# Changes to a minibinder against a DUF7683 domain-containing protein

The target was a DUF7683 domain-containing protein from Enterobacterales.

Target sequence: MNIIYTIDVYSKETEDLLSEIELPPEKAHEMADILGLKFTDREEFMCGIGVYNLTKKQALQLELLVGRMFFSDDVTLQISGGESRA

Starting binder sequence: SEVEYYLEKLNFIIKVFDKEPSAYTHMYIVLYTQKIIYYAKKEGDYELAEEMTKLKKYYQKVYAELVKEALN

Here is the predicted structure of the unmutated complex.
Amino acid sequence: MNIIYTIDVYSKETEDLLSEIELPPEKAHEMADILGLKFTDREEFMCGIGVYNLTKKQALQLELLVGRMFFSDDVTLQISGGESRA
Amino acid sequence: SEVEYYLEKLNFIIKVFDKEPSAYTHMYIVLYTQKIIYYAKKEGDYELAEEMTKLKKYYQKVYAELVKEALN
């Protein structure tokens, strides 16, 4: 099973999806910790299931985790999972 | 392709929503349509992107009506 996690970047103004940022799947446990996921929600997330809107705090924690900048006040951020596509 | 992947997921989740609507299934309809719009535009398939925009708005309206009725 090959799970992919992305941060989906949406424009607040247009609601368009502007970009996807792939996250390292080996850090999924740390991502779940940042999201505050427990029990069933955590199990689902580890399987690539669930869509989570990020608070500013969570977004900044994720930036530190993966070493990339993507937060701004002009976007909304969601983390989502899926299966690897060939 | 990414479009084919998300279309397959969208078709599945729409069937689930139509049978038993929920916030969960509606959330995925929105997610999958937005992903298709994104990738369709990258492929230059603006007709598909417009079709998915209309489909997304349709299900948002359907879900909003269901929520309104539930608050009655």

All structures and outcomes below were predicted by computer, and none was tested experimentally.

## 1. Y39->N

Swapping in Y39->N gave a far weaker predicted binder than the starting design. On binder helix 2, Y39 had rested against target E20 and hydrogen-bonded to it. With asparagine there, the binder could not be placed reliably. Asparagine can also form hydrogen bonds, but it probably lacked the reach and broad surface of tyrosine. The change was dropped.

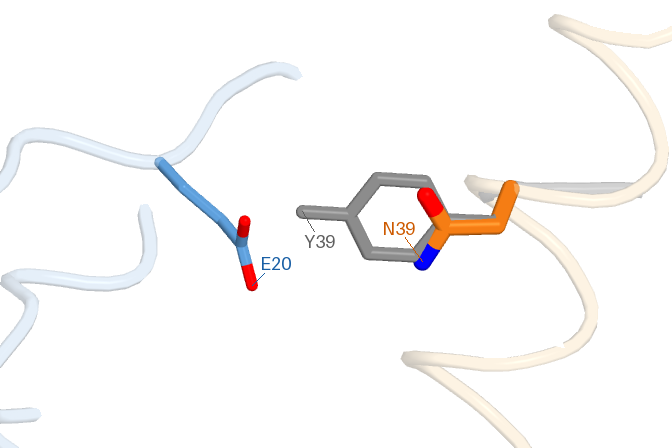
Y39->N beside target E20, with the candidate laid onto the earlier design's pose, the old side chain in gray, the new one in orange and the target residue in blue. Each close-up shows one of several predicted models, with close polar atoms joined by dashes; only those that persist from model to model count as bonds in the text.

## 2. Y6->E

Here Y6->E was examined, and predicted binding was greatly diminished. Y6, on binder helix 1, had only grazed target E20 and R85, yet its replacement left the binding geometry uncertain. Losing the ring, or adding a negative charge near target E20, may have been responsible. The starting design stayed.

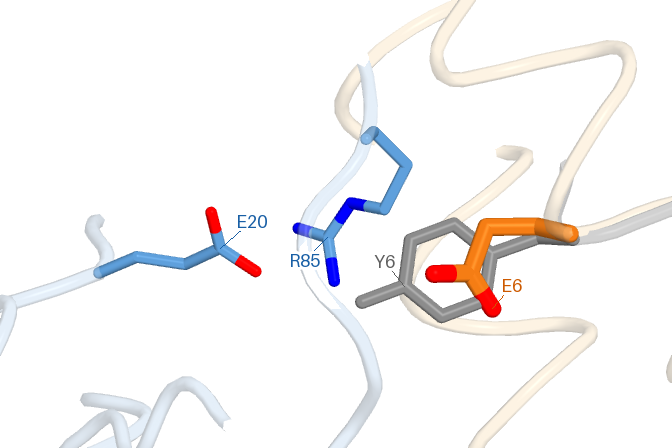
Y6->E laid onto the earlier design's pose, with target E20 and R85.

## 3. Y5->L

With Y5->L in place, the binder was predicted to fall far short of the best design so far. Y5, on binder helix 1, had hydrogen-bonded to the backbone of target E83 and lain against target R85. Leucine offers neither a hydroxyl nor a flat ring, which may explain why no dependable arrangement emerged. Tyrosine was retained.

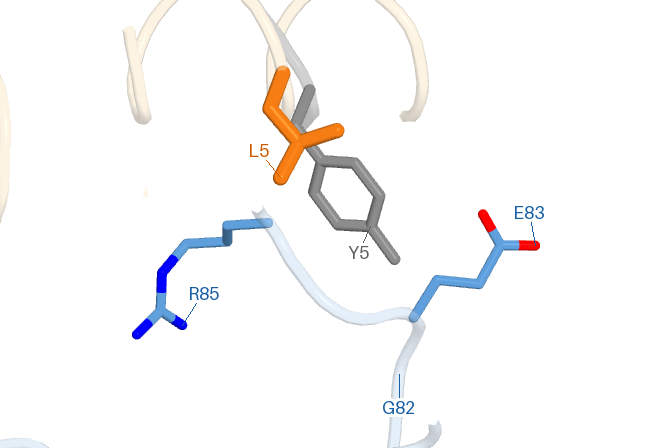
Y5->L with target G82, E83 and R85.

## 4. L31->S

L31->S: a worse binder, by prediction. The leucine on binder helix 2 had sat against target S80, and the serine candidate had no well-defined position on the target. A small polar side chain presumably left unfilled the space that leucine had occupied. The change was discarded.

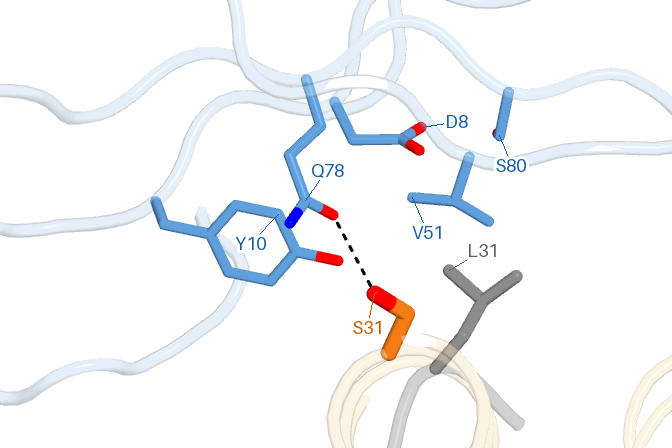
L31->S among target D8, Y10, V51, Q78 and S80.

## 5. M27->Y

After M27->Y was swapped in, modelled binding ended up much weaker. M27, on binder helix 2, had made a hydrophobic contact with target V51, whereas the candidate's placement was unresolved. Flexible methionine can mould itself to a surface, and a bulky, rigid ring may not have fitted. Methionine stayed.

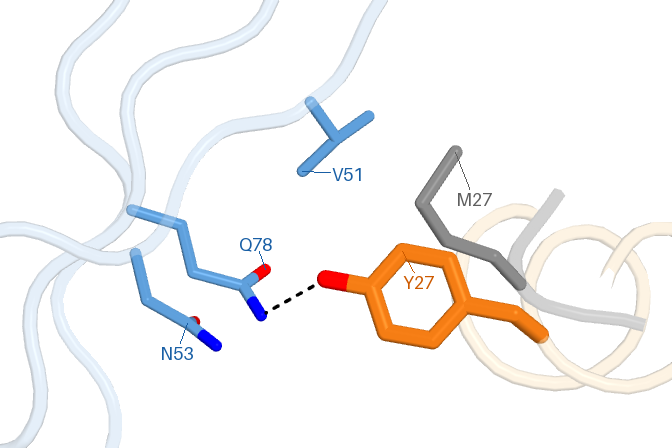
M27->Y with target V51, N53 and Q78.

## 6. Y5->Q/M27->W

This candidate tested Y5->Q/M27->W, which sharply reduced computed binding. The binder lost the helix 1 tyrosine that had met target E83 and R85, while a large ring replaced the helix 2 methionine beside target V51. No trustworthy complex resulted. Both positions had already proved sensitive, so either change could have contributed, and neither was kept.

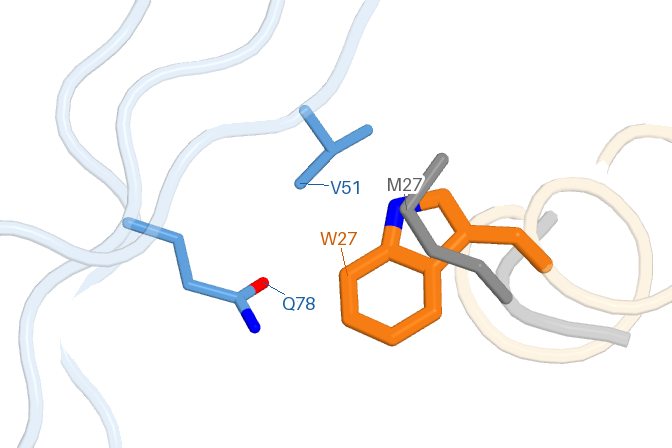
M27->W with target V51 and Q78.

## 7. Y6->F

With Y6->F in place, the binder was predicted to outbind the best design so far. Tyrosine on binder helix 1 had merely brushed target E20 and R85, but phenylalanine settled against R85. Removing the hydroxyl may have let the ring sit more snugly along the arginine. Together with Y6->E, this suggested that the ring was the useful part of the side chain. This candidate became the best design so far.

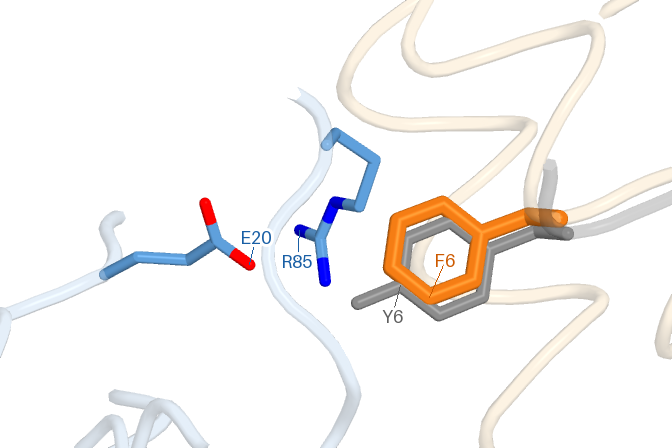
Y6->F with target E20 and R85.

## 8. E2->W/Q34->V

E2->W/Q34->V: a much worse predicted binder. E2, on binder helix 1, had formed a salt bridge with target R85. Q34, on binder helix 2, had touched target Y10 and hydrogen-bonded to the backbone of target E15. Tryptophan lacks the charge and valine the polar group for those bonds. The candidate could not be positioned with confidence, and the two effects could not be separated. Both changes were dropped.

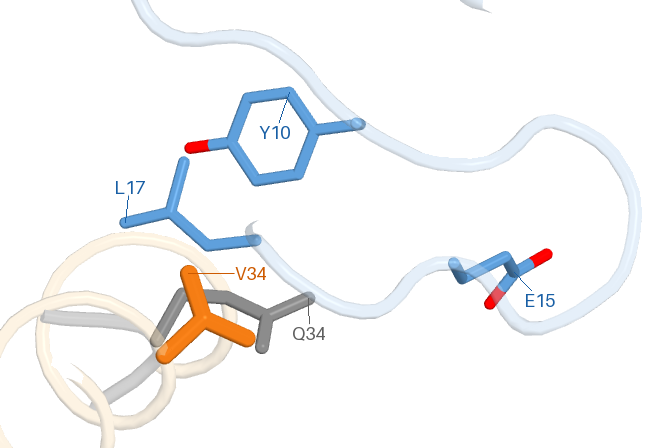
Q34->V with target Y10, E15 and L17.

## 9. L31->T

Swapping in L31->T left the binder far weaker in the prediction. The threonine on helix 2 hydrogen-bonded to target Q78, in place of leucine's contact with target S80. Binder Y28 gained contact with target G50, but binder Y38 lost its contacts with target L18 and E20. As with serine, a smaller polar residue seemed a poor substitute for leucine's nonpolar bulk, even with a new hydrogen bond. Leucine was retained.

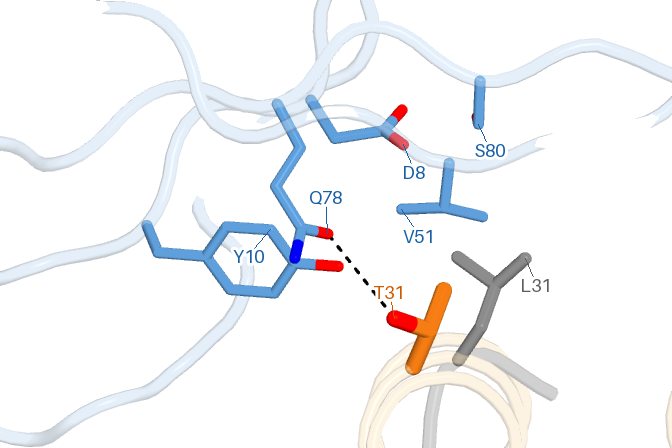
L31->T among target D8, Y10, V51, Q78 and S80.

## 10. E2->Y/Y5->F

Here E2->Y/Y5->F was examined, and expected binding fell steeply. These helix 1 changes removed the charge that had paired with target R85 and the hydroxyl that had bonded to the backbone of target E83. The resulting complex was too uncertain to interpret. Rings alone apparently could not replace those polar links, though neither change was tested separately. The pair was discarded.

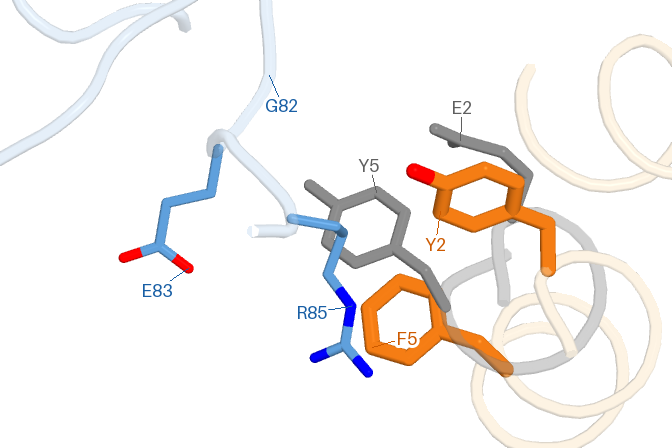
E2->Y/Y5->F with target G82, E83 and R85.

## 11. Q34->S

With Q34->S in place, the modelled binder outperformed the best design so far. Serine on helix 2 kept the contact with target Y10 but gave up glutamine's hydrogen bond to the backbone of target E15. On binder helix 3, K56 now bonded to that backbone, and Q60 also hydrogen-bonded to E15. Binder K35 gained contact with target L17. The shorter side chain may have made room for helix 3 to engage this target loop. The change was carried forward alongside Y6->F.

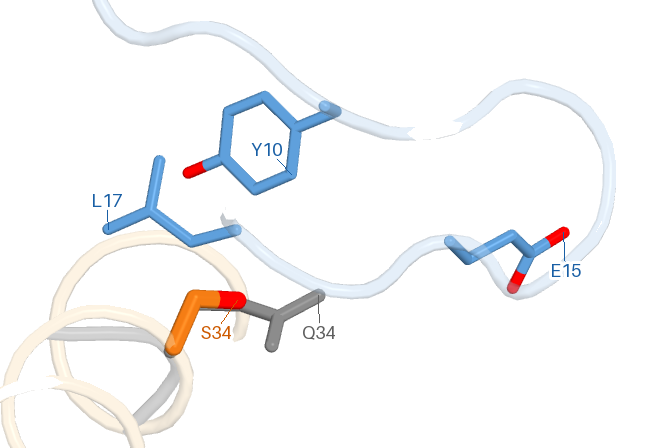
Q34->S with target Y10, E15 and L17.

## 12. S34->R

S34->R: a far worse binder, as computed. Arginine on helix 2 still touched target Y10 and, like the original glutamine, bonded to the backbone of target E15. Binder K56 and Q60 lost their bonds to E15, and binder Y38 lost contact with target E20. This supported the inference that a long side chain here competed with helix 3 for the loop. Serine stayed.

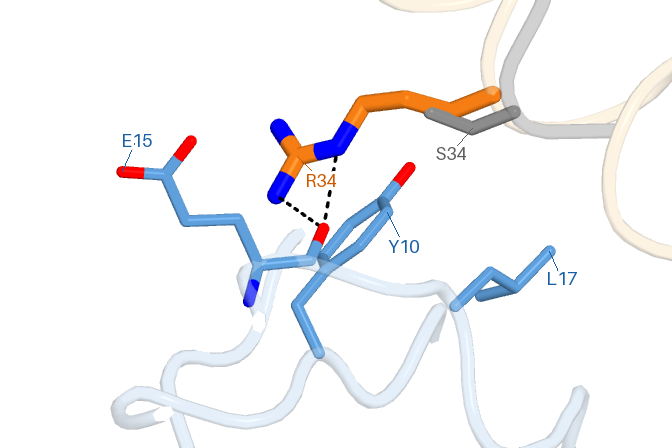
S34->R with target Y10, E15 and L17.

## 13. K35->E/Q60->R

Once K35->E/Q60->R was swapped in, predicted binding ended up far weaker. K35, on binder helix 2, had formed salt bridges with target D8 and E20, hydrogen-bonded to target T6 and lain against target L17. Q60, on binder helix 3, had bonded to target E15. The candidate found no reliable orientation. Repulsion between the new glutamate and the acidic target residues was the likeliest cause, although its effect was not isolated. Neither change was kept.

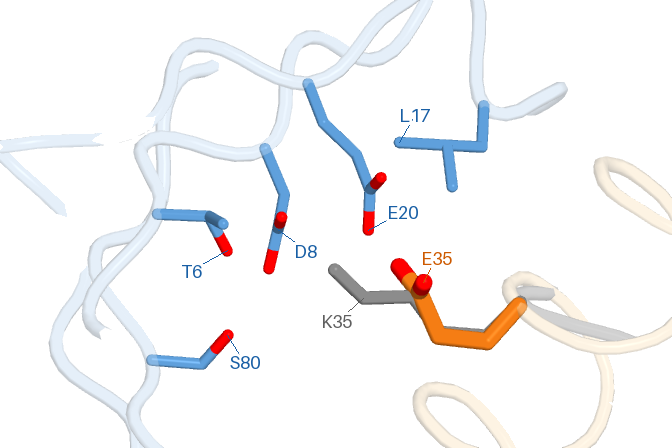
K35->E laid onto the earlier design's pose, with target T6, D8, L17, E20 and S80.

## 14. K19->E

This candidate tested K19->E, and predicted binding was essentially unaffected. Neither lysine nor glutamate at this position on binder helix 1 made a persistent contact with the target, which probably explained why a charge reversal was tolerated. The best design so far kept its lysine.

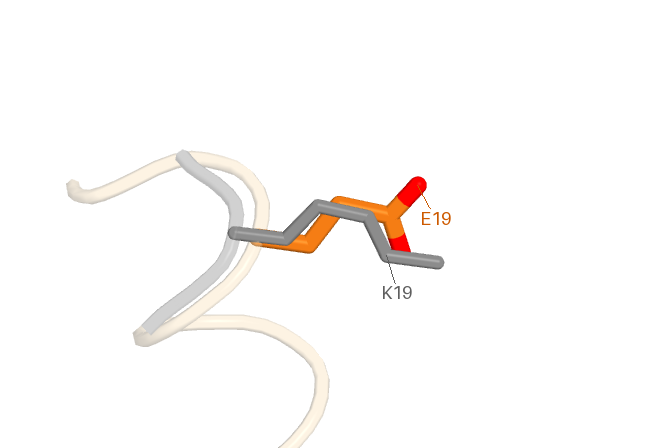
K19->E, with no target residue near enough to be drawn.

## 15. Y24->R/Q60->K

With Y24->R/Q60->K in place, the binder was expected to outbind the best design so far. On binder helix 2, Y24 had only skimmed target I49, whereas arginine formed a salt bridge with target E44. On binder helix 3, lysine turned glutamine's hydrogen bond with target E15 into a salt bridge. Binder L31 also gained contact with target V51. Both new positive charges found acidic partners, a plausible source of the gain, but their separate contributions were unknown. Both changes were carried forward.

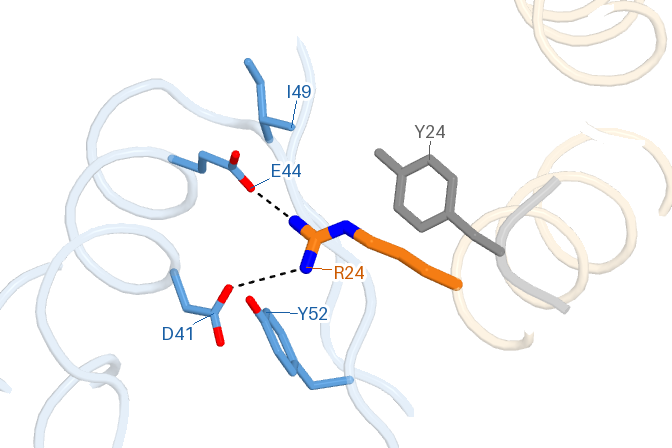
Y24->R with target D41, E44, I49 and Y52.

## 16. Y5->K/M27->I

Y5->K/M27->I: a much poorer predicted binder. Lysine preserved the hydrogen bond to the backbone of target E83 but not tyrosine's contact with target R85, and its helix 1 neighbours E2 and F6 lost their hold on R85 too. On binder helix 2, isoleucine touched only target V51, where methionine had by now also reached target Y52. The Y5 ring may have held R85 in place for its neighbours, but either change could have contributed to the loss. Both were dropped.

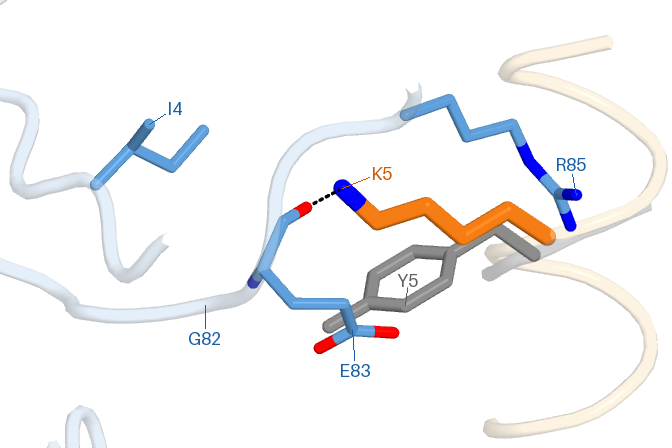
Y5->K with target I4, G82, E83 and R85.

## The final design

The best design overall was candidate 15, which carried Y6->F/Y24->R/Q34->S/Q60->K. It was predicted to bind far better than the starting design, and its interface was modelled with confidence.

Final binder sequence: SEVEYFLEKLNFIIKVFDKEPSARTHMYIVLYTSKIIYYAKKEGDYELAEEMTKLKKYYKKVYAELVKEALN

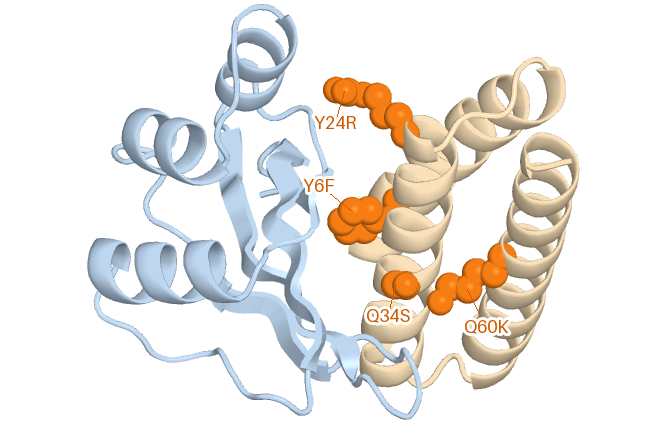
The whole final complex, with the target in pale blue, the binder in pale orange and the side chains that differ from the start as orange spheres.

## What this target wanted from a binder

The predictions favored positive charges facing the target's acidic residues: binder K35 at D8 and E20, binder R24 at E44, and binder K60 at E15. The last two were introduced only together. Around target R85, they favored an acid and two aromatic rings, binder E2, Y5 and F6, with Y5 also bonding to the backbone of target E83.

Binder helix 2 carried most of the interface. There the predictions favored flexible methionine at 27 and nonpolar leucine at 31, against target V51, Y52 and S80, and tyrosine at 39 to reach target E20. Binder Y28 covered target G50 and V51, and binder Y38 covered target L17, S19 and E20, though neither tyrosine was varied. Small serine did best at binder position 34, apparently by leaving the target's E15 loop open to helix 3.

The predictions argued against small polar residues at binder positions 31 and 39, bulky rings at 27, long side chains at 34, glutamate at 6 and replacement of Y5. Removing the charge of binder E2 or reversing that of K35 also looked unfavorable, on the evidence of paired changes only. A new hydrogen bond was not enough to improve predicted binding when neighbouring contacts were lost with it.